Tuning a minibinder against a LIC12192 family protein

The surface the binder covered was a largely helical face, bordered by loops and a short stretch of strand, on a sporadic carbohydrate cluster protein of the LIC12192 family from Pseudomonadota. The target sequence may represent just one domain of that protein. The binder was a helical minibinder of 91 residues. All structures and binding effects described here came from a computer model, and none was measured.

Target sequence: MTRTASVGFRGYIGSRVYLCGEFPQNVQNMIIRNYCQKHGLTYLLSATEYAMPGCYMILEEVVNTIDTVQGIAMFSIFMLPTSPKVRHKIYTKLLKAGRECHFALEDMSIRSEANIQMAEDILRLNQIAAKSVVLG

Starting binder: EREYLLRIQLILFLIKLAANGQISPYEAAHLSEDISSSGSSFDSLLARFVRDVFGDDDDDDDVAELYAALAEAAREPVDEFLAERARRRRR

Predicted structure:
């Protein structure tokens, strides 16, 4: 029986402004669905995070029940919690459970310590880029 | 890896444009998906990005100037980050 290897990836979308800005939920779902199709992943119904700034209760619930799915398919890496401590807690739970977290917009996934480092590098790059002048 | 980080910079540019209302969220998502799935070089992607977003209303000189500014805006943070990481790894 497939209890621990439930087929599919739980979508994770937002309803507020994140570091990646704000996108309509149907656009977020479209991008995650296209990513899943491209990578041969089964996309399950998405979980929508609460609109309150700084709230990650739904993400935490998805991570705490990660053993019921193959992993998470998030719209963007920039929807991860802004606290490094909170992010590390999520990464630890994912790796201990042997589950994946995918980021559709950035076309990457977390499956190992090396992937975690790449995700943190992208977050660091964004901090560096915020100091640059951007026309537009 | 440098090439991938440059593509991330393009996606961030699209996000900023959508946040400012200069393009629709649908356009930003579509263009981001094209950038993510493309085998094209950063220079090719940036050229298409500038044309798709700004080219209809601007003359060629303004488009070229914008291209150069965006290319530098993408490359500087990526090169700074890579230099920073290289310094840390020497330990």

At the outset, the binder's first helix lay across the target's F23, F78, L105, E106 and L125, its second met M30 and N34, and its fourth ran along the target helix from D121 to A129. Each step made one replacement in the running best, initially the starting design, and was compared with it.

The first replacement, Q9Y in the first helix, made predicted binding weaker. The glutamine had only grazed the target's L125 and A129, and with tyrosine the model could no longer place the binder reliably. The ring may have been too bulky for the space, though there was no trustworthy structure in which to check.

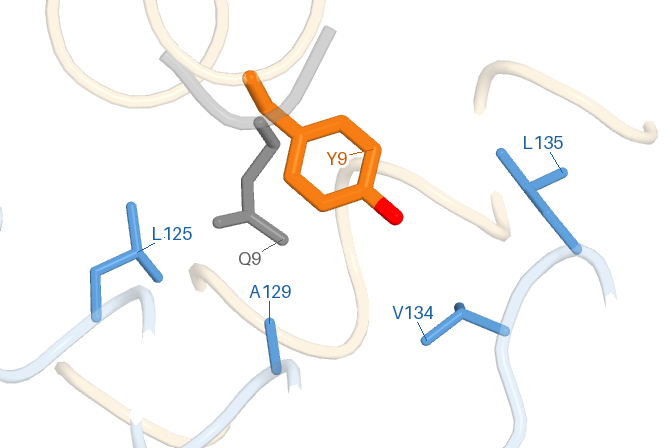
Q9Y beside the target's L125, A129, V134 and L135, with the old side chain in gray, the new one in orange and target residues in blue. These views use one predicted model apiece and draw its polar contacts as dashes; the description keeps to bonds found in a majority of the models.

Y4F, near the start of the same helix, also left the binder less likely to bind, by the model. The tyrosine had made a hydrogen bond to the backbone of the target's E106, whereas the variant had no dependable binding mode. Phenylalanine lacks only the hydroxyl, so that bond probably helped to fix the helix in place.

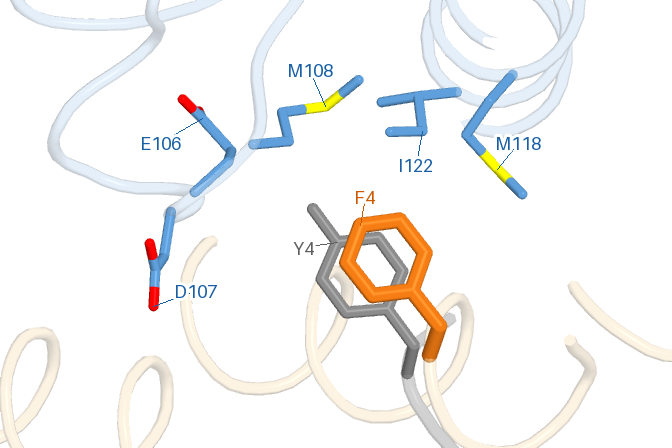
Y4F with the target's E106, D107, M108, M118 and I122.

With P77W, in the fourth helix, predicted binding was much weaker. The proline had rested against the target's I128 and A129, and the tryptophan variant could not be docked with any certainty. A large double ring was plausibly hard to fit where a compact residue had sat close to the target helix.

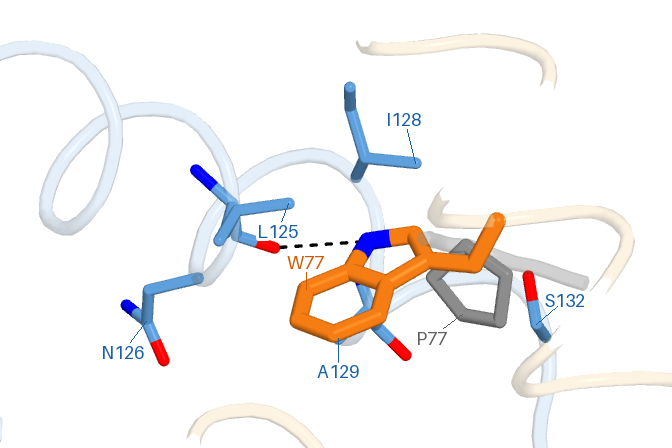
P77W with the target's L125, N126, I128, A129 and S132.

One turn further along, F81S made the design far less likely to bind, by the model. The phenylalanine had lain among the target's D121, R124, L125 and I128; with serine, the position of the whole binder became uncertain. A small polar side chain would presumably leave the leucine and isoleucine without a hydrophobic partner.

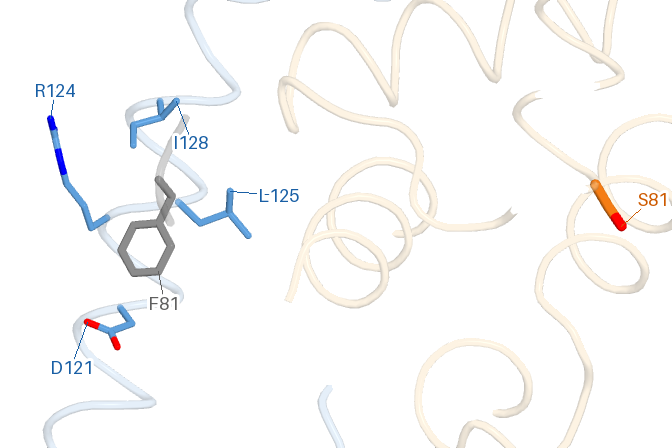
F81S laid onto the earlier design's pose, with the target's D121, R124, L125 and I128.

P25F, in the second helix, weakened predicted binding. The proline had made only glancing contact with the target's P24 and V27, and the variant gave no reliable complex. Such light contacts did not explain the loss, although proline often helps to start a helix and may have done so here.

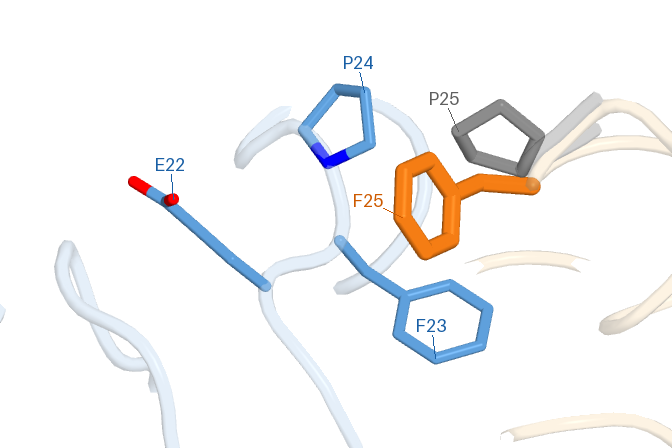
P25F with the target's E22, F23 and P24.

L5F, back in the first helix, made predicted binding stronger and became the running best. The leucine had touched only the target's L125, while the phenylalanine kept that contact and also reached M118 and D121. Elsewhere, the binder's Y4 met the target's M118, and its P25 settled against the target's F23. The broader ring seemed to cover hydrophobic surface that leucine had left open, helped by methionine's liking for aromatic neighbors.

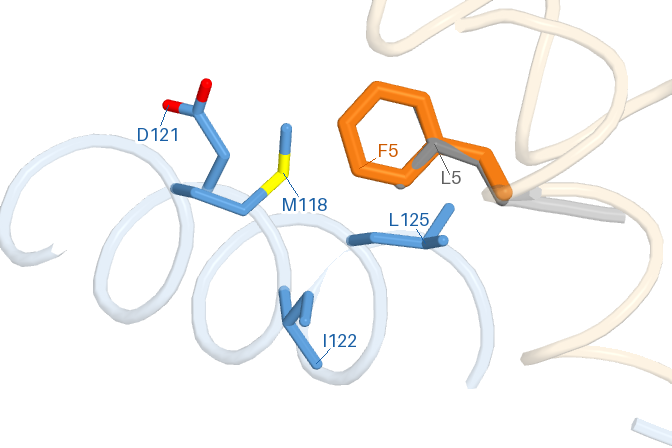
L5F with the target's M118, D121, I122 and L125.

On this new background, P77F sharply reduced predicted binding. Here the proline touched the target's A129, and phenylalanine extended the contact to L125 and I128. The binder's L12, Y26 and A29 found new partners too, but its F5 lost the target's L125 and its I15 lost the target's F23. The ring may have made room for itself by shifting the binder off better contacts.

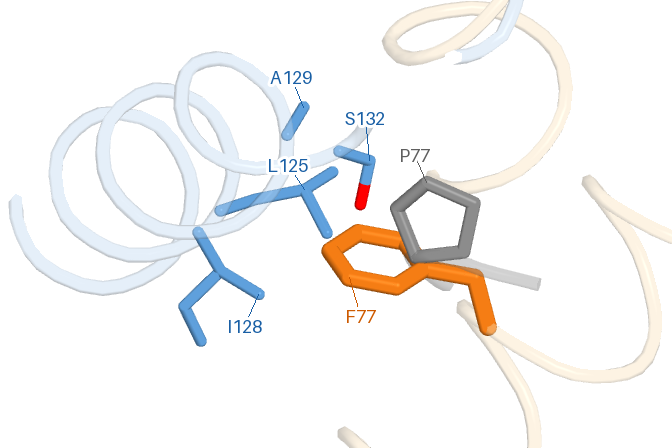
P77F with the target's L125, I128, A129 and S132.

Predicted binding was also much weaker after R85N, in the fourth helix. The arginine had formed a salt bridge with the target's D121, and the shorter, neutral asparagine made a hydrogen bond to the target's R124 instead. Neither that bond nor a new contact between the binder's Y26 and the target's V27 made up the difference, suggesting that the charge pair mattered.

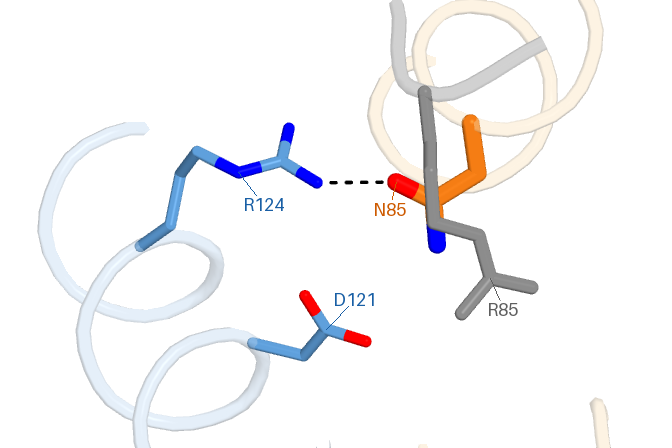
R85N with the target's D121 and R124.

R88N, near the end of that helix, left predicted binding essentially unchanged and was not kept. The arginine had sat close to the like charge of the target's R124, while the asparagine had no persistent contact with the target. Any repulsion was probably mild, since flexible, exposed side chains can move apart.

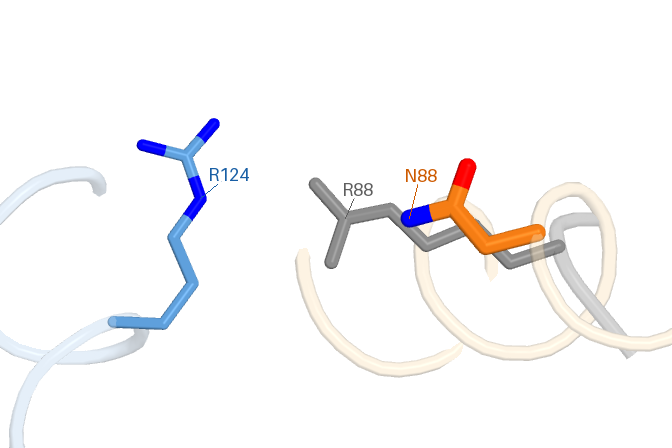
R88N with the target's R124.

F5G made the binder much less likely to bind, by the model. It removed the ring that had covered the target's M118, D121 and L125, and no well-defined complex remained. Glycine offers no side chain and tends to loosen a helix, so both packing and local structure may have suffered.

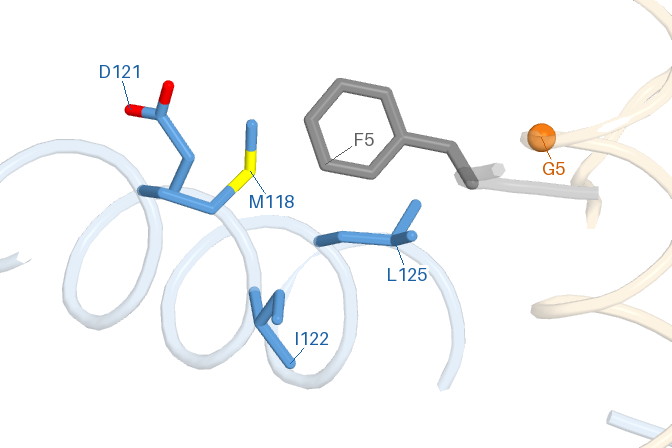
F5G laid onto the earlier design's pose, with the target's M118, D121, I122 and L125.

The next step, P77E, gave far weaker predicted binding. The glutamate kept the proline's contact with the target's A129 and added S132. The binder's I8, L12 and L17 gained contacts, but its Q9 and V78 came away from the target's L125, and its I15 from the target's F23. As with phenylalanine, a larger residue appeared to disturb the wider fit, this time also bringing a charge to a mostly nonpolar spot.

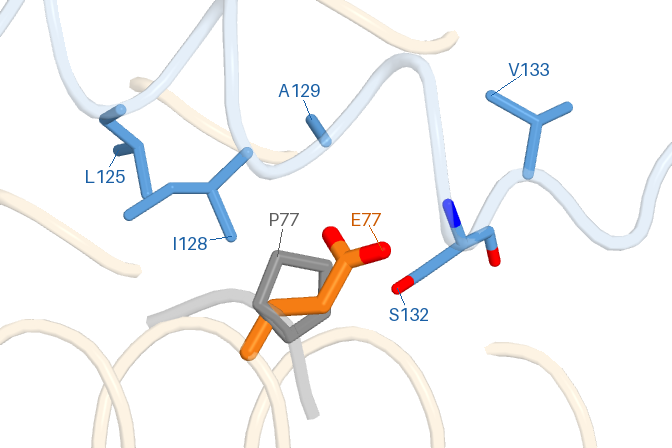
P77E with the target's L125, I128, A129, S132 and V133.

P77W was then tried with F5 in place, and predicted binding again fell steeply. This time the complex could be interpreted: where proline had touched the target's A129, tryptophan also reached S132 and V134 and made a hydrogen bond to S132. The binder's I8 and L12 gained contacts, yet its I15 again lost the target's F23, and its V78 lost the target's L125. The local gains seemed to come at the expense of the overall seating.

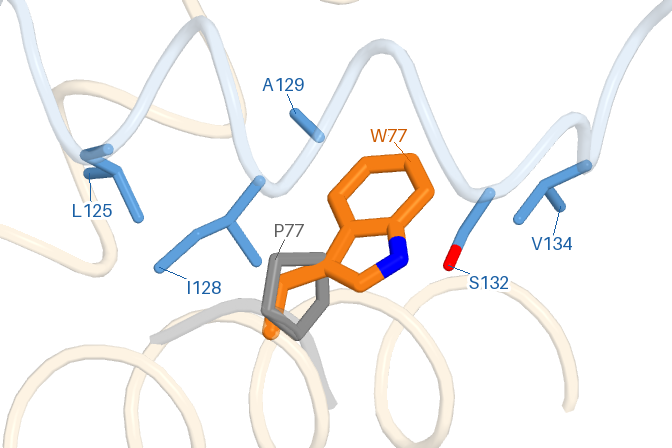
P77W with the target's L125, I128, A129, S132 and V134.

F81L strengthened predicted binding and joined L5F in the running best. Leucine touched the same target residues as phenylalanine, namely D121, R124, L125 and I128. Meanwhile the binder's I8 reached the target's L125, its Y26 reached the target's V27, and its R88 was no longer close to the target's R124. Taken with the serine result, this suggested that the site needed a hydrophobic group, and that a somewhat smaller one let the helices settle better.

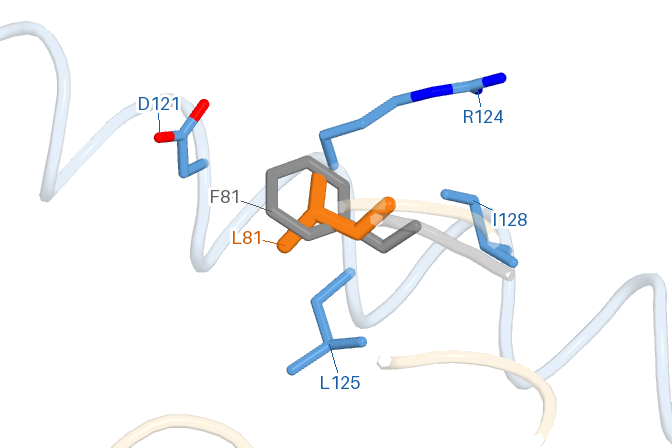
F81L with the target's D121, R124, L125 and I128.

With P77Q the design was less likely to bind, by the model. In this running best the proline touched the target's I128 and A129, and so did the glutamine, so the contacts did not account for the drop. Proline's compact shape, or its constraint on the backbone, may have been what all its replacements lacked.

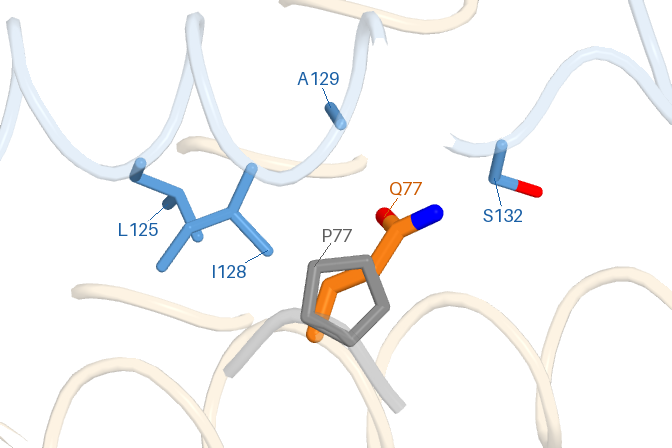
P77Q with the target's L125, I128, A129 and S132.

S36T, in the second helix, made no appreciable difference to predicted binding, and serine stayed. It had made a hydrogen bond to the backbone of the target's L105, whereas threonine leaned against the target's D107. One modest interaction had apparently been traded for another.

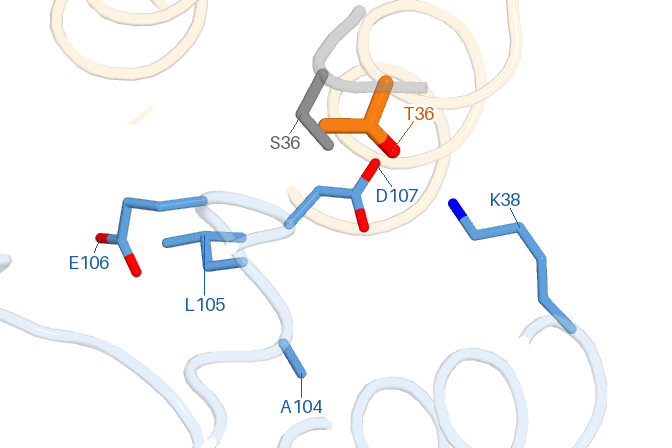
S36T with the target's K38, A104, L105, E106 and D107.

After L81N, predicted binding was far weaker. The leucine had nestled among the target's D121, R124, L125 and I128, but with asparagine the model found no convincing arrangement. The two side chains are similar in size, so polarity was the likely cause, in agreement with the earlier serine.

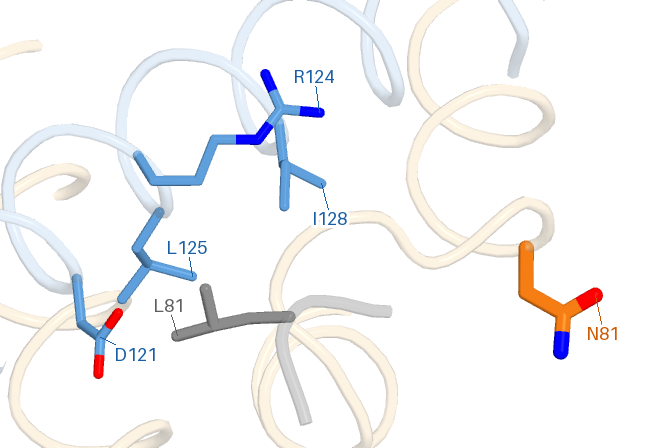
L81N laid onto the earlier design's pose, with the target's D121, R124, L125 and I128.

Y26I, in the second helix, left the design about as likely to bind, by the model, and was not carried forward. Tyrosine had touched the target's V27 and M30, and isoleucine kept only M30. The aromatic ring and its reach to V27 therefore seemed dispensable.

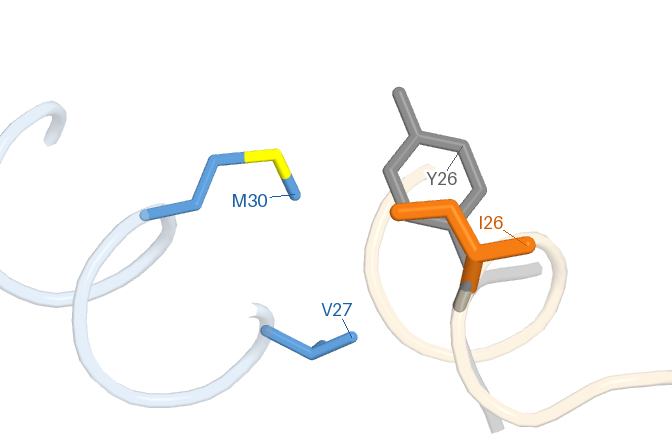
Y26I with the target's V27 and M30.

A19K, in the first helix, gave stronger predicted binding and was added to the running best. The alanine had made no lasting contact, but the lysine stretched to a target loop, lying against G21 and making a hydrogen bond to the backbone of the target's L19. Its length probably let it use an exposed backbone carbonyl that alanine could not reach.

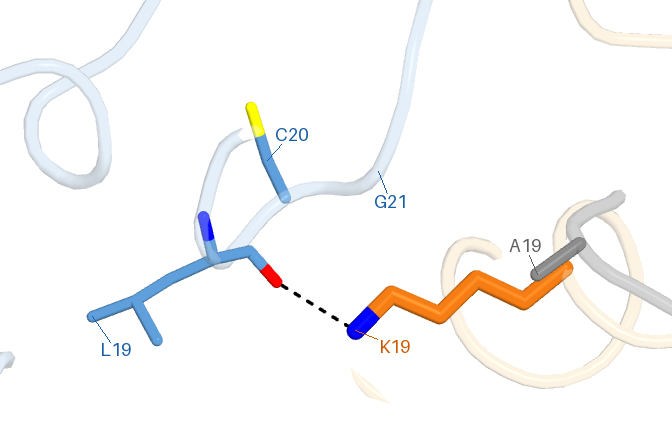
A19K with the target's L19, C20 and G21.

A73V, in the fourth helix, made the binder less likely to bind, by the model. Alanine had touched the target's V134, while valine held no regular contact. The binder's S36 gained the target's E106, but its L70 lost the target's L135, and its E33 lost both packing and a hydrogen bond with the target's N34. The branched valine, which suits helices less well, may have nudged the binder out of position.

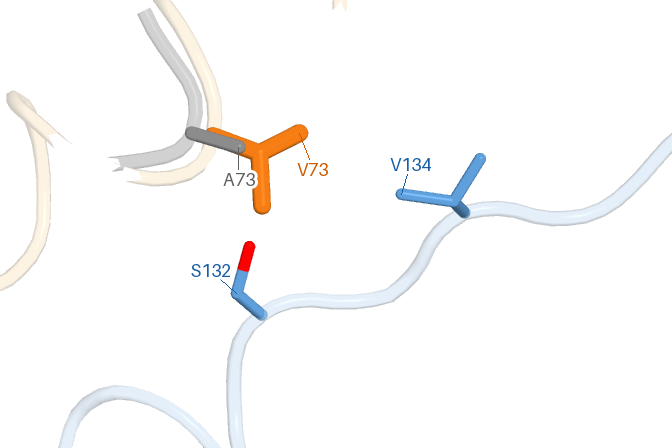
A73V with the target's S132 and V134.

The overall best design was L5F + F81L + A19K. Its predicted binding was much stronger than that of the starting design, and the model was confident about its interface.

Final binder: EREYFLRIQLILFLIKLAKNGQISPYEAAHLSEDISSSGSSFDSLLARFVRDVFGDDDDDDDVAELYAALAEAAREPVDELLAERARRRRR

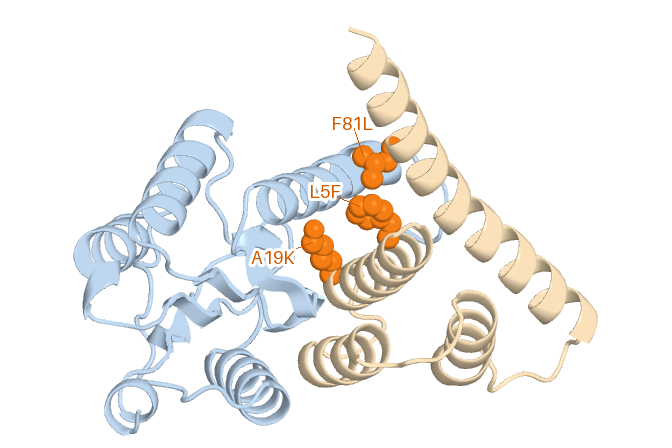
The whole final complex, with the target in pale blue, the binder in pale orange and the side chains that differ from the start as orange spheres.

The predictions favor a binder that covers the target's hydrophobic stripe of M118, I122, L125 and I128 with side chains of well-matched size. That means a phenylalanine at binder position 5 and a leucine at 81, supported in the final model by I8 and V78. Around this core they favor polar anchors: the binder's Y4 bonded to the backbone of the target's E106, its R85 paired with the target's D121, and its K19 reaching the backbone of the target's L19. The binder's I11 and L12 against the target's L105 and F78, and its E84 paired with the target's R124, also featured in the interface but were never varied.

The predictions also favor keeping compact residues where the binder runs close to the target, with prolines at binder positions 25 and 77 and alanine at 73, while positions 26, 36 and 88 tolerated the replacements tried. They argue against glycine at 5, tyrosine at 9, polar residues at 81, and giving up the hydroxyl at 4 or the charge at 85. Larger side chains at 77 were consistently disfavored, even when they added contacts of their own.